A nanobody against dihydrofolate reductase

The starting design is a nanobody of 119 residues, modelled against a patch of dihydrofolate reductase made mostly of loops, with a short stretch of helix and a few strand residues.

Target sequence: MKMATIVAMDEDGYIGKGNNLPWKLASDMARFKRLTEGDGFNSVIMGRKTWDSLPNSSRPLPERVNIVMSRDTNWQAEGAETALYVGRAIELAFAEGSEECWVIGGAQVYEMFLDRVDEIHVTTVHTTGSGEVGFPGWDRSGWSEEIIERLEADSDNEHGSTYSVWTKS

Starting nanobody: EVQLVESGGGLVQPGGSLRLSCAASGFTLDDSVTSWVRQAPGKGLEWIGRISADGKLDYNPSLKSLVTISRDNSKNTLYLQMNSLRAEDTATYYCARRGGKGSFAFAIWGQGTTVTVSS

This is the structural model for those sequences.
């Protein structure tokens, strides 16, 4: 089972502002959907705040096993599995027969899984100062970047962006 | 009522073979994705493999050489053939089905059948 993180951040490393994304990037959302769905046998891991921020039409995220990190053992969400700790979330994804398991945020959950993922998929949004919440401290020195795609701003994408895949060296 | 019932477990010697059955009722196997999952004593769940509604097979790569999944639609029964069994294959074996439309987690489980590999 491949473990991966997917995240969009500005050039300062900001990923959010309050409970909202600081930008509208239709191409990044399409890539997120395609990668996290895969062949229909993937899992996604998220925090409660990220789960609560999903629109009703996308909660649970369709075509994916949804796993929500929660320290409250009584917390339940229709359409999601709950996990108290990292090892349980990975066990649930594996027991469901997941081909890939994608960590989709927020910041605390990104940090919890940094030492467990094989790949980090980063969209660098070509702007700065966009938010209040940053991606956790990540020592990139042990990682190699492969730049996959560069996109310009257009009517559906507020900013240009660079999509990269980072793997451990 | 939707049910899955496993059978065919028991004691087998190392190097032996065993075929497990999973009888489904309340739904048809050719309309669902169904899986075999096992749990060794004191360990977590381990996914073995699945069969899709159209008959496509996918296996856990670490178990692929030891197991074969098949389905008999006329009997609405799923099978797990296990060969060259080892002590580490001692576990309770479950069949499981994905939940209904809009859910992809396993929602329906059998009671399990126990396989013990011992000399």
């Amino acid at each position: 089972m491949k473990m991966a993180t997917i995240v969009a951040m500005d050039e300062d490393g900001y990923i959010g502002k309050g409970n909202n994304l600081p930008w509208k990037l239709a191409s990044d959302m399409a890539r997120f959907k395609r990668l996290t769905e895969g062949d229909g046998f993937n899992s996604v891991i998220m925090g409660r705040k990220t789960w609560d921020s999903l629109p009703n039409s996308s909660r649970p995220l369709p075509e994916r096993v949804n796993i929500v990190m929660s320290r409250d053992t009584n917390w339940q969400a229709e359409g999601a599995e709950t996990a108290l700790y990292v090892g349980r979330a990975i066990e649930l994804a594996f027991a469901e027969g997941s081909e890939e398991c994608w960590v989709i945020g927020g910041a605390q959950v990104y940090e919890m899984f940094l030492d467990r993922v094989d790949e980090i998929h980063v969209t660098t949004v070509h702007t700065t100062g966009s938010g209040e919440v940053g991606f956790p401290g990540w020592d990139r020195s042990g990682w190699s970047e492969e730049i996959i795609e560069r996109l310009e701003a257009d009517s559906d994408n507020e900013h240009g962006s660079t999509y990269s895949v980072w793997t451990k060296s | 009522e939707v049910q899955l019932v496993e059978s065919g477990g028991g004691l087998v010697q190392p190097g032996g073979s065993l075929r497990l059955s999973c009888a489904a009722s309340g739904f048809t196997l050719d309309d669902s994705v169904t899986s075999w999952v096992r749990q060794a004593p004191g360990k977590g769940l381990e996914w073995i493999g699945r069969i899709s509604a159209d008959g496509k097979l996918d296996y856990n790569p670490s178990l692929k050489s030891l197991v074969t999944i098949s389905r008999d639609n006329s009997k609405n029964t799923l099978y797990l053939q296990m060969n060259s069994l080892r002590a580490e294959d001692t576990a309770t074996y479950y069949c499981a089905r994905r939940g209904g439309k809009g859910s992809f987690a396993f929602a329906i489980w059998g009671q399990g059948t126990t396989v013990t590999v011992s000399s």

Residues are numbered sequentially along each chain, not by an antibody convention. From the binder's CDR2, R50 lies against target F41, hydrogen bonds to the backbone of G97 and forms a salt bridge with E99, which also has binder D58 nearby. From CDR3, R98 meets the same F41 and hydrogen bonds to the backbone of target G40, while binder F104, A105 and F106 rest on target E63, E81 and E96, respectively. Framework residues L45 and W47 cover target A95, with W47 also reaching G97. All structures and outcomes here come from a predictive model and its rating of the interface, not from experiment.

The first mutant carries F106->L in CDR3 and is predicted to stabilize the complex. Leucine sits against target E96 and keeps the backbone hydrogen bond to it, just as phenylalanine does. The smaller side chain may fit more easily, but the unchanged contacts do not explain the gain. This mutant becomes the working design, the basis for the next swap and its comparison.

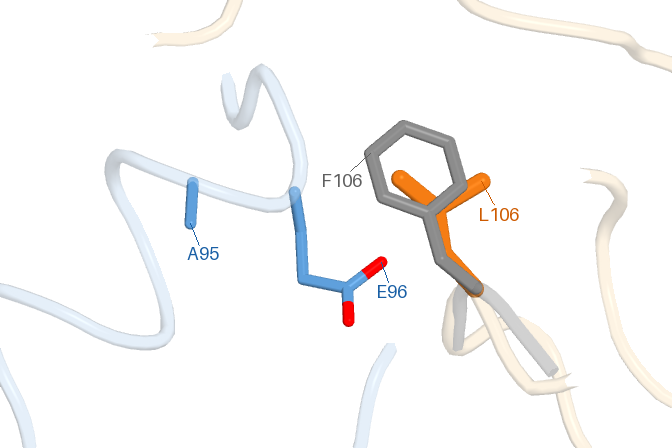
Binder F106->L beside target A95 and E96, with the old side chain in gray, the new one in orange and the target's residues in blue. Only one of the repeated predictions is pictured each time, with dashes for its possible hydrogen bonds; a bond that most other predictions lack is treated as absent in the text.

The CDR3 swap R98->E is predicted to be strongly deleterious. Arginine supplies a hydrogen bond to the backbone of target G40 and packing against F41, whereas with glutamate the binder cannot be placed reliably. Glutamate is shorter, cannot donate that bond and brings negative charge to an acidic site, any of which could be responsible. R98 stays.

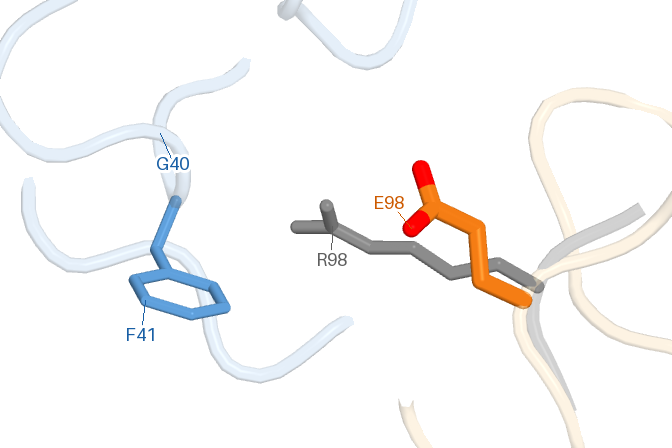
R98->E, overlaid on the working design's pose, with target G40 and F41.

Combining D58->S in CDR2 with G102->K in CDR3 is predicted to boost binding. Serine only grazes target E99, but it removes a negative charge from beside that glutamate. Lysine lies along target E78, where glycine had only brushed P60 and G79, and binder V33 gains a contact with target F41. Less repulsion and more packing are both plausible causes, and their shares cannot be separated. Both swaps enter the working design.

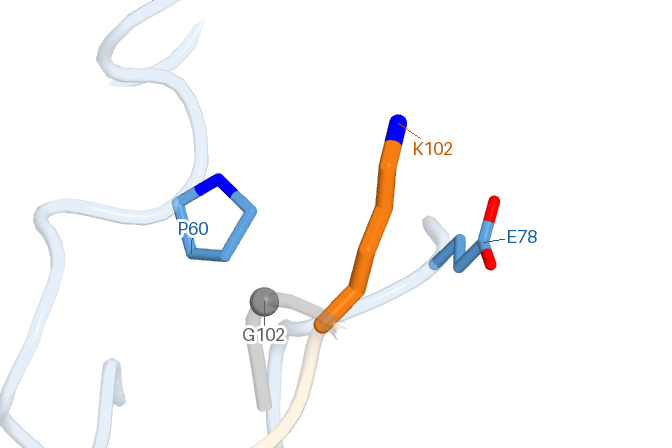
G102->K with target P60 and E78.

With R50->S in CDR2, the mutant ranks far worse. Serine still touches target F41, but the hydrogen bond to G97 and the salt bridge with E99 are gone. The binder also shifts, parting its W47 from target E96 and its K102 from target E78. This suggests that the arginine's polar bonds help position the whole nanobody, and the swap is dropped.

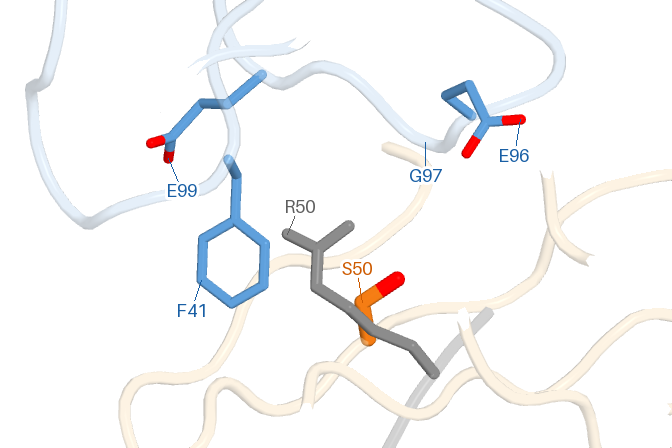
R50->S with target F41, E96, G97 and E99.

A mutant bearing R98->L and K102->M, both in CDR3, is predicted to destabilize the complex greatly and is set aside. No dependable arrangement emerges, so new contacts cannot be read. Leucine has no side-chain donor for target G40, and methionine removes the positive charge next to target E78. The loss of arginine is a reasonable suspect given R98->E, but this pair does not isolate it.

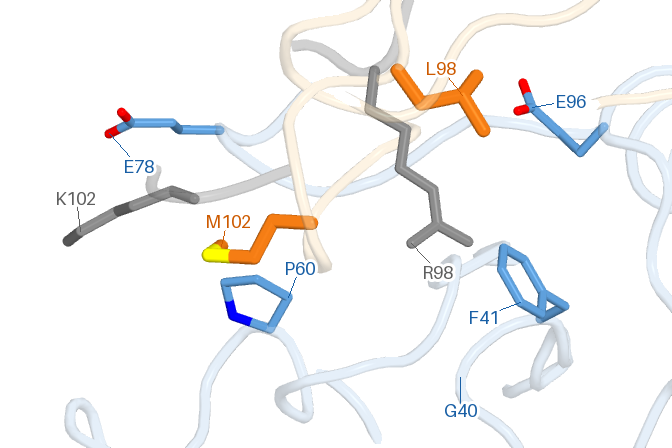
R98->L and K102->M, overlaid on the working design's pose, with target G40, F41, P60, E78 and E96.

The swap K56->H in CDR2 is predicted to be neutral. Neither lysine nor histidine makes lasting contact with the target, which probably explains why the exchange matters so little. The working design keeps K56.

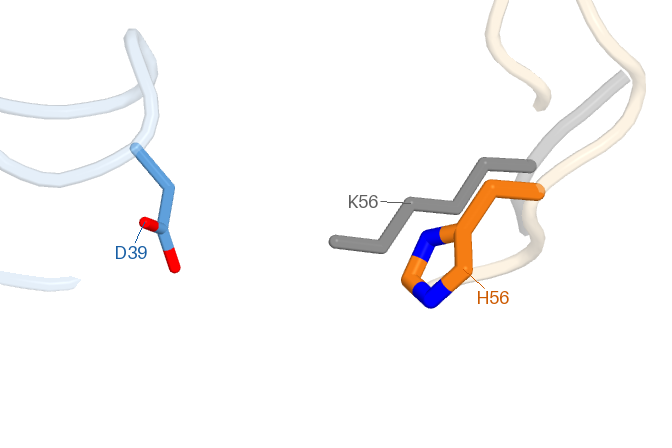
K56->H with target D39.

Together, R50->N in CDR2 and A105->K in CDR3 are predicted to diminish binding sharply, and the binder's placement becomes uncertain. Asparagine lacks the charge and reach with which arginine engages target E99 and G97. Lysine might complement target E81, but it needs much more room than the alanine that sits there. Either change could be at fault, and neither is kept.

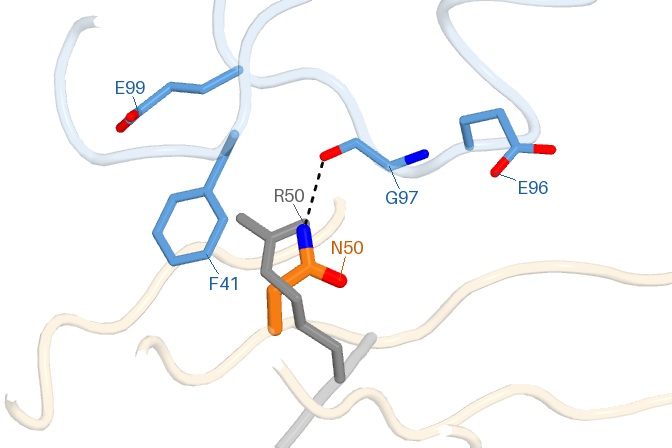
R50->N with target F41, E96, G97 and E99.

Pairing V33->F in CDR1 with F104->K in CDR3 gives a mutant that ranks worse. Phenylalanine at 33 meets target F41, as valine does. In the working design F104 spreads over target E63, R64 and V65; lysine retains E63 and R64 and adds a salt bridge with E63, but loses V65. An exposed ion pair may be poor compensation for an aromatic surface, or the larger residue at 33 may fit less well. The working design is unchanged.

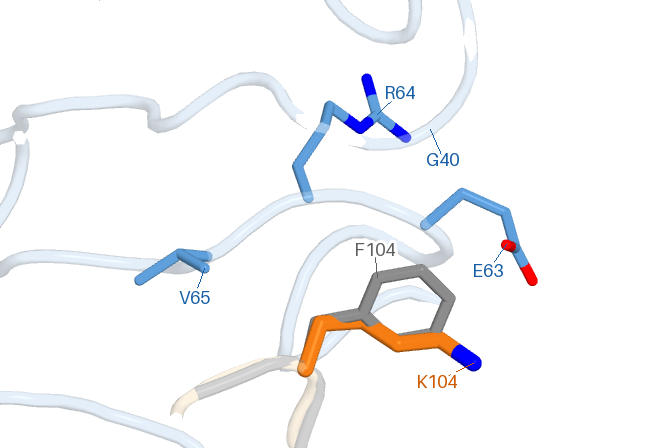
F104->K with target G40, E63, R64 and V65.

In CDR2, S52->R is predicted to be beneficial. Serine makes no consistent contact, whereas arginine reaches target F41 and joins binder V33, R50 and R98 around that ring. Binder F104 also picks up target P62. No new salt bridge appears, so the gain seems to come from packing by the long side chain, perhaps helped by a general attraction to the acidic surface. The swap is carried forward.

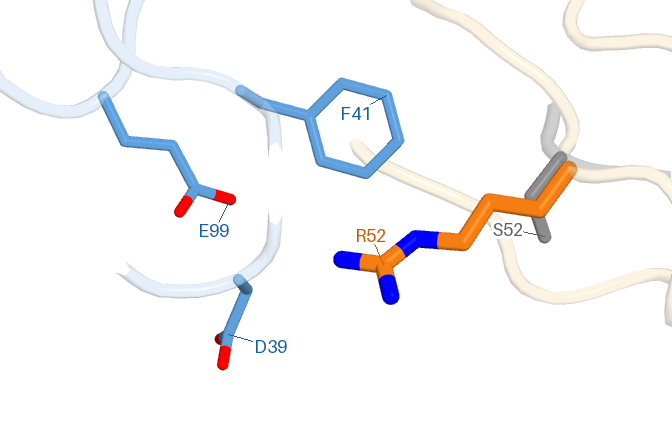
S52->R with target D39, F41 and E99.

The mutant with R50->D and F104->R ranks far worse and yields no trustworthy model of the complex. Aspartate would put a like charge where arginine pairs with target E99, while the other swap removes the ring that covers target P62, E63 and R64. The result agrees with the earlier changes at position 50, though a cost at 104 cannot be excluded. Both swaps are discarded.

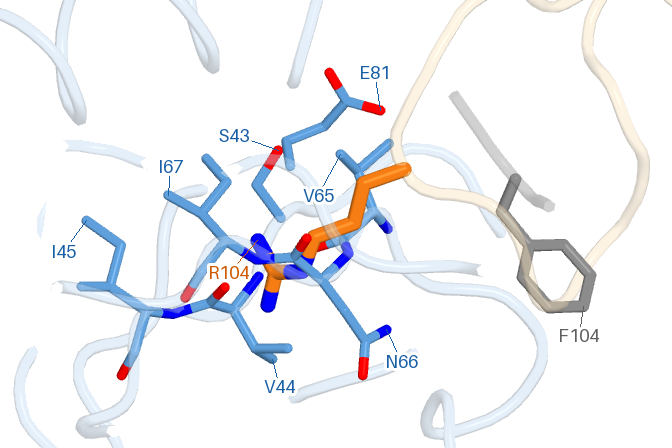
F104->R, overlaid on the working design's pose, with target S43, V44, I45, V65, N66, I67 and E81.

Making the swap K102->T leaves the ranking about the same. Threonine rests on target E78 as lysine does, so a positive charge appears unnecessary for this contact. The working design retains K102.

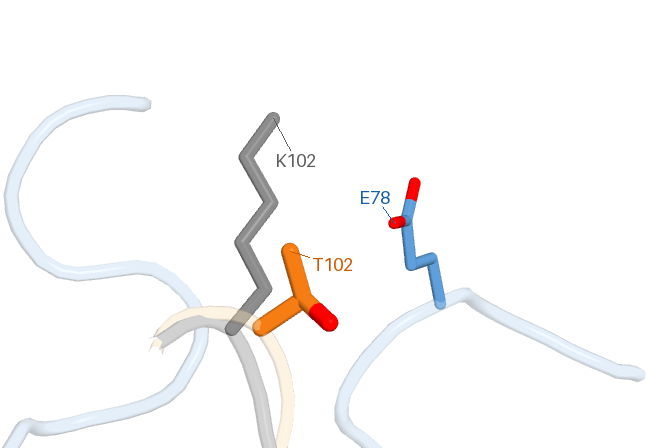
K102->T with target E78.

On its own, R50->N is predicted to destabilize the complex severely. The binder again has no reliable placement, this time with A105 intact, so replacing the arginine is enough to do the damage. A short, neutral amide apparently cannot stand in for a side chain that engages target F41, G97 and E99 at once. R50 remains.

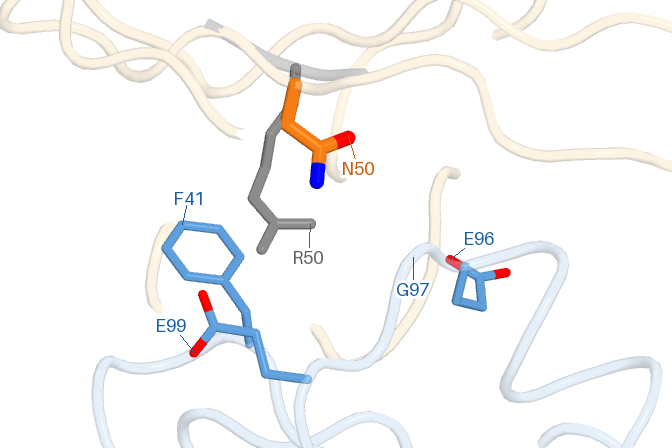
R50->N, overlaid on the working design's pose, with target F41, E96, G97 and E99.

The CDR1 swap V33->K is predicted to diminish binding. Valine lies against target F41, while lysine finds no steady partner. A compact hydrophobic group seems to suit this spot better than a flexible charged one, despite the acidity of the wider site. Valine is kept.

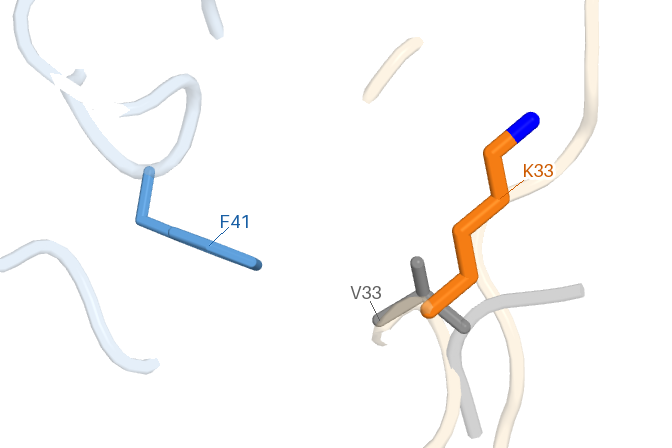
V33->K with target F41.

A large deleterious effect is predicted for L106->R. The packing and backbone hydrogen bond with target E96 both disappear, the binder moves, and its F104 comes away from target P62, E63 and R64. A new salt bridge between binder R52 and target D39 does not make up the loss. Since phenylalanine and leucine both support the backbone bond, a hydrophobic side chain probably helps seat this part of CDR3. Leucine stays.

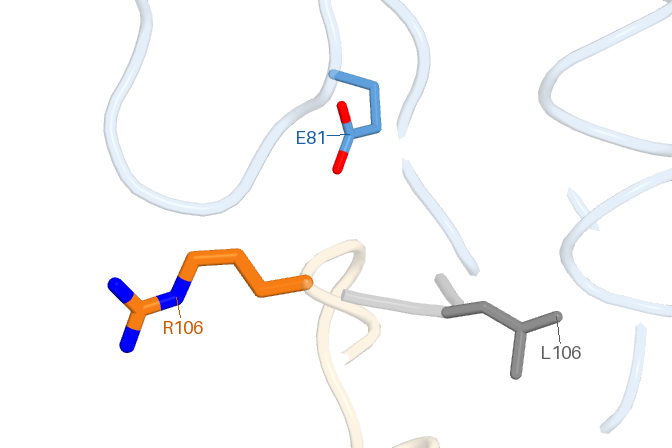
L106->R with target E81, the earlier binder overlaid on the mutant's pose.

Introducing R50->M along with K102->R gives a mutant that ranks far worse, with no credible placement on the target. Methionine is long and could in principle pack on target F41, but it cannot reproduce arginine's bonds to G97 and E99. Position 102 tolerates threonine, which points toward position 50 as the cause, although arginine at 102 is not tested alone. Neither swap is adopted.

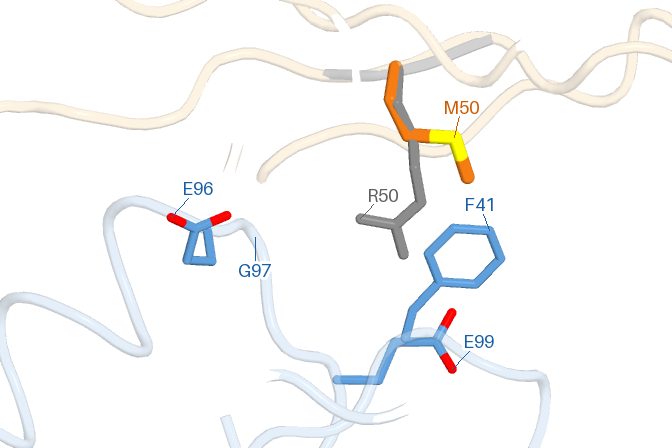
R50->M, overlaid on the working design's pose, with target F41, E96, G97 and E99.

The best design of the series carries S52->R, D58->S, G102->K and F106->L. It ranks far better than the start, and its interface is predicted with confidence.

Final nanobody: EVQLVESGGGLVQPGGSLRLSCAASGFTLDDSVTSWVRQAPGKGLEWIGRIRADGKLSYNPSLKSLVTISRDNSKNTLYLQMNSLRAEDTATYYCARRGGKKSFALAIWGQGTTVTVSS

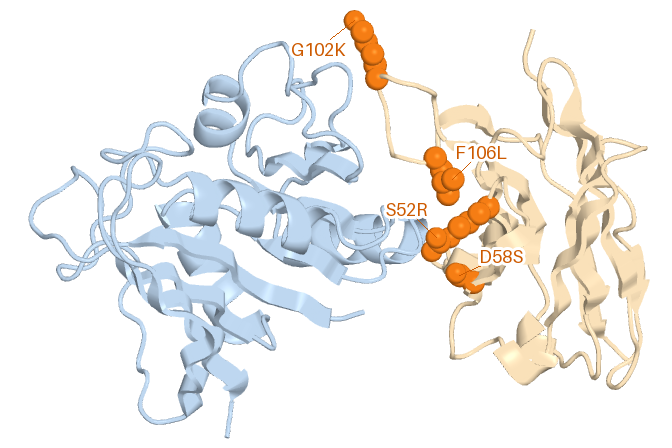
The whole final complex, with the target in pale blue, the binder in pale orange and the side chains that differ from the start as orange spheres.

Against this target, the predictions favor a binder that surrounds target F41 and bonds to the loops around it. Arginine at binder position 50 is the best-supported requirement, linking target F41, G97 and E99, and arginine at 98 similarly links G40 and F41. Valine at 33 and arginine at 52 add packing on the ring, while framework L45 and W47 cover target A95. In CDR3, the favored residues are a hydrophobic one at 106, with leucine ahead of phenylalanine, and, on the weaker evidence of paired swaps, phenylalanine at 104 and alanine at 105. Uncharged serine at 58 is favored in combination with lysine at 102. Position 102 also accepts threonine, and position 56 takes lysine or histidine.

The changes to avoid are replacing R50 or R98 and putting a positive charge at 33 or 106. Although the site is rich in glutamate, the predictions do not reward positive charge everywhere: they favor it where the side chain also packs or hydrogen bonds without displacing a useful hydrophobic residue.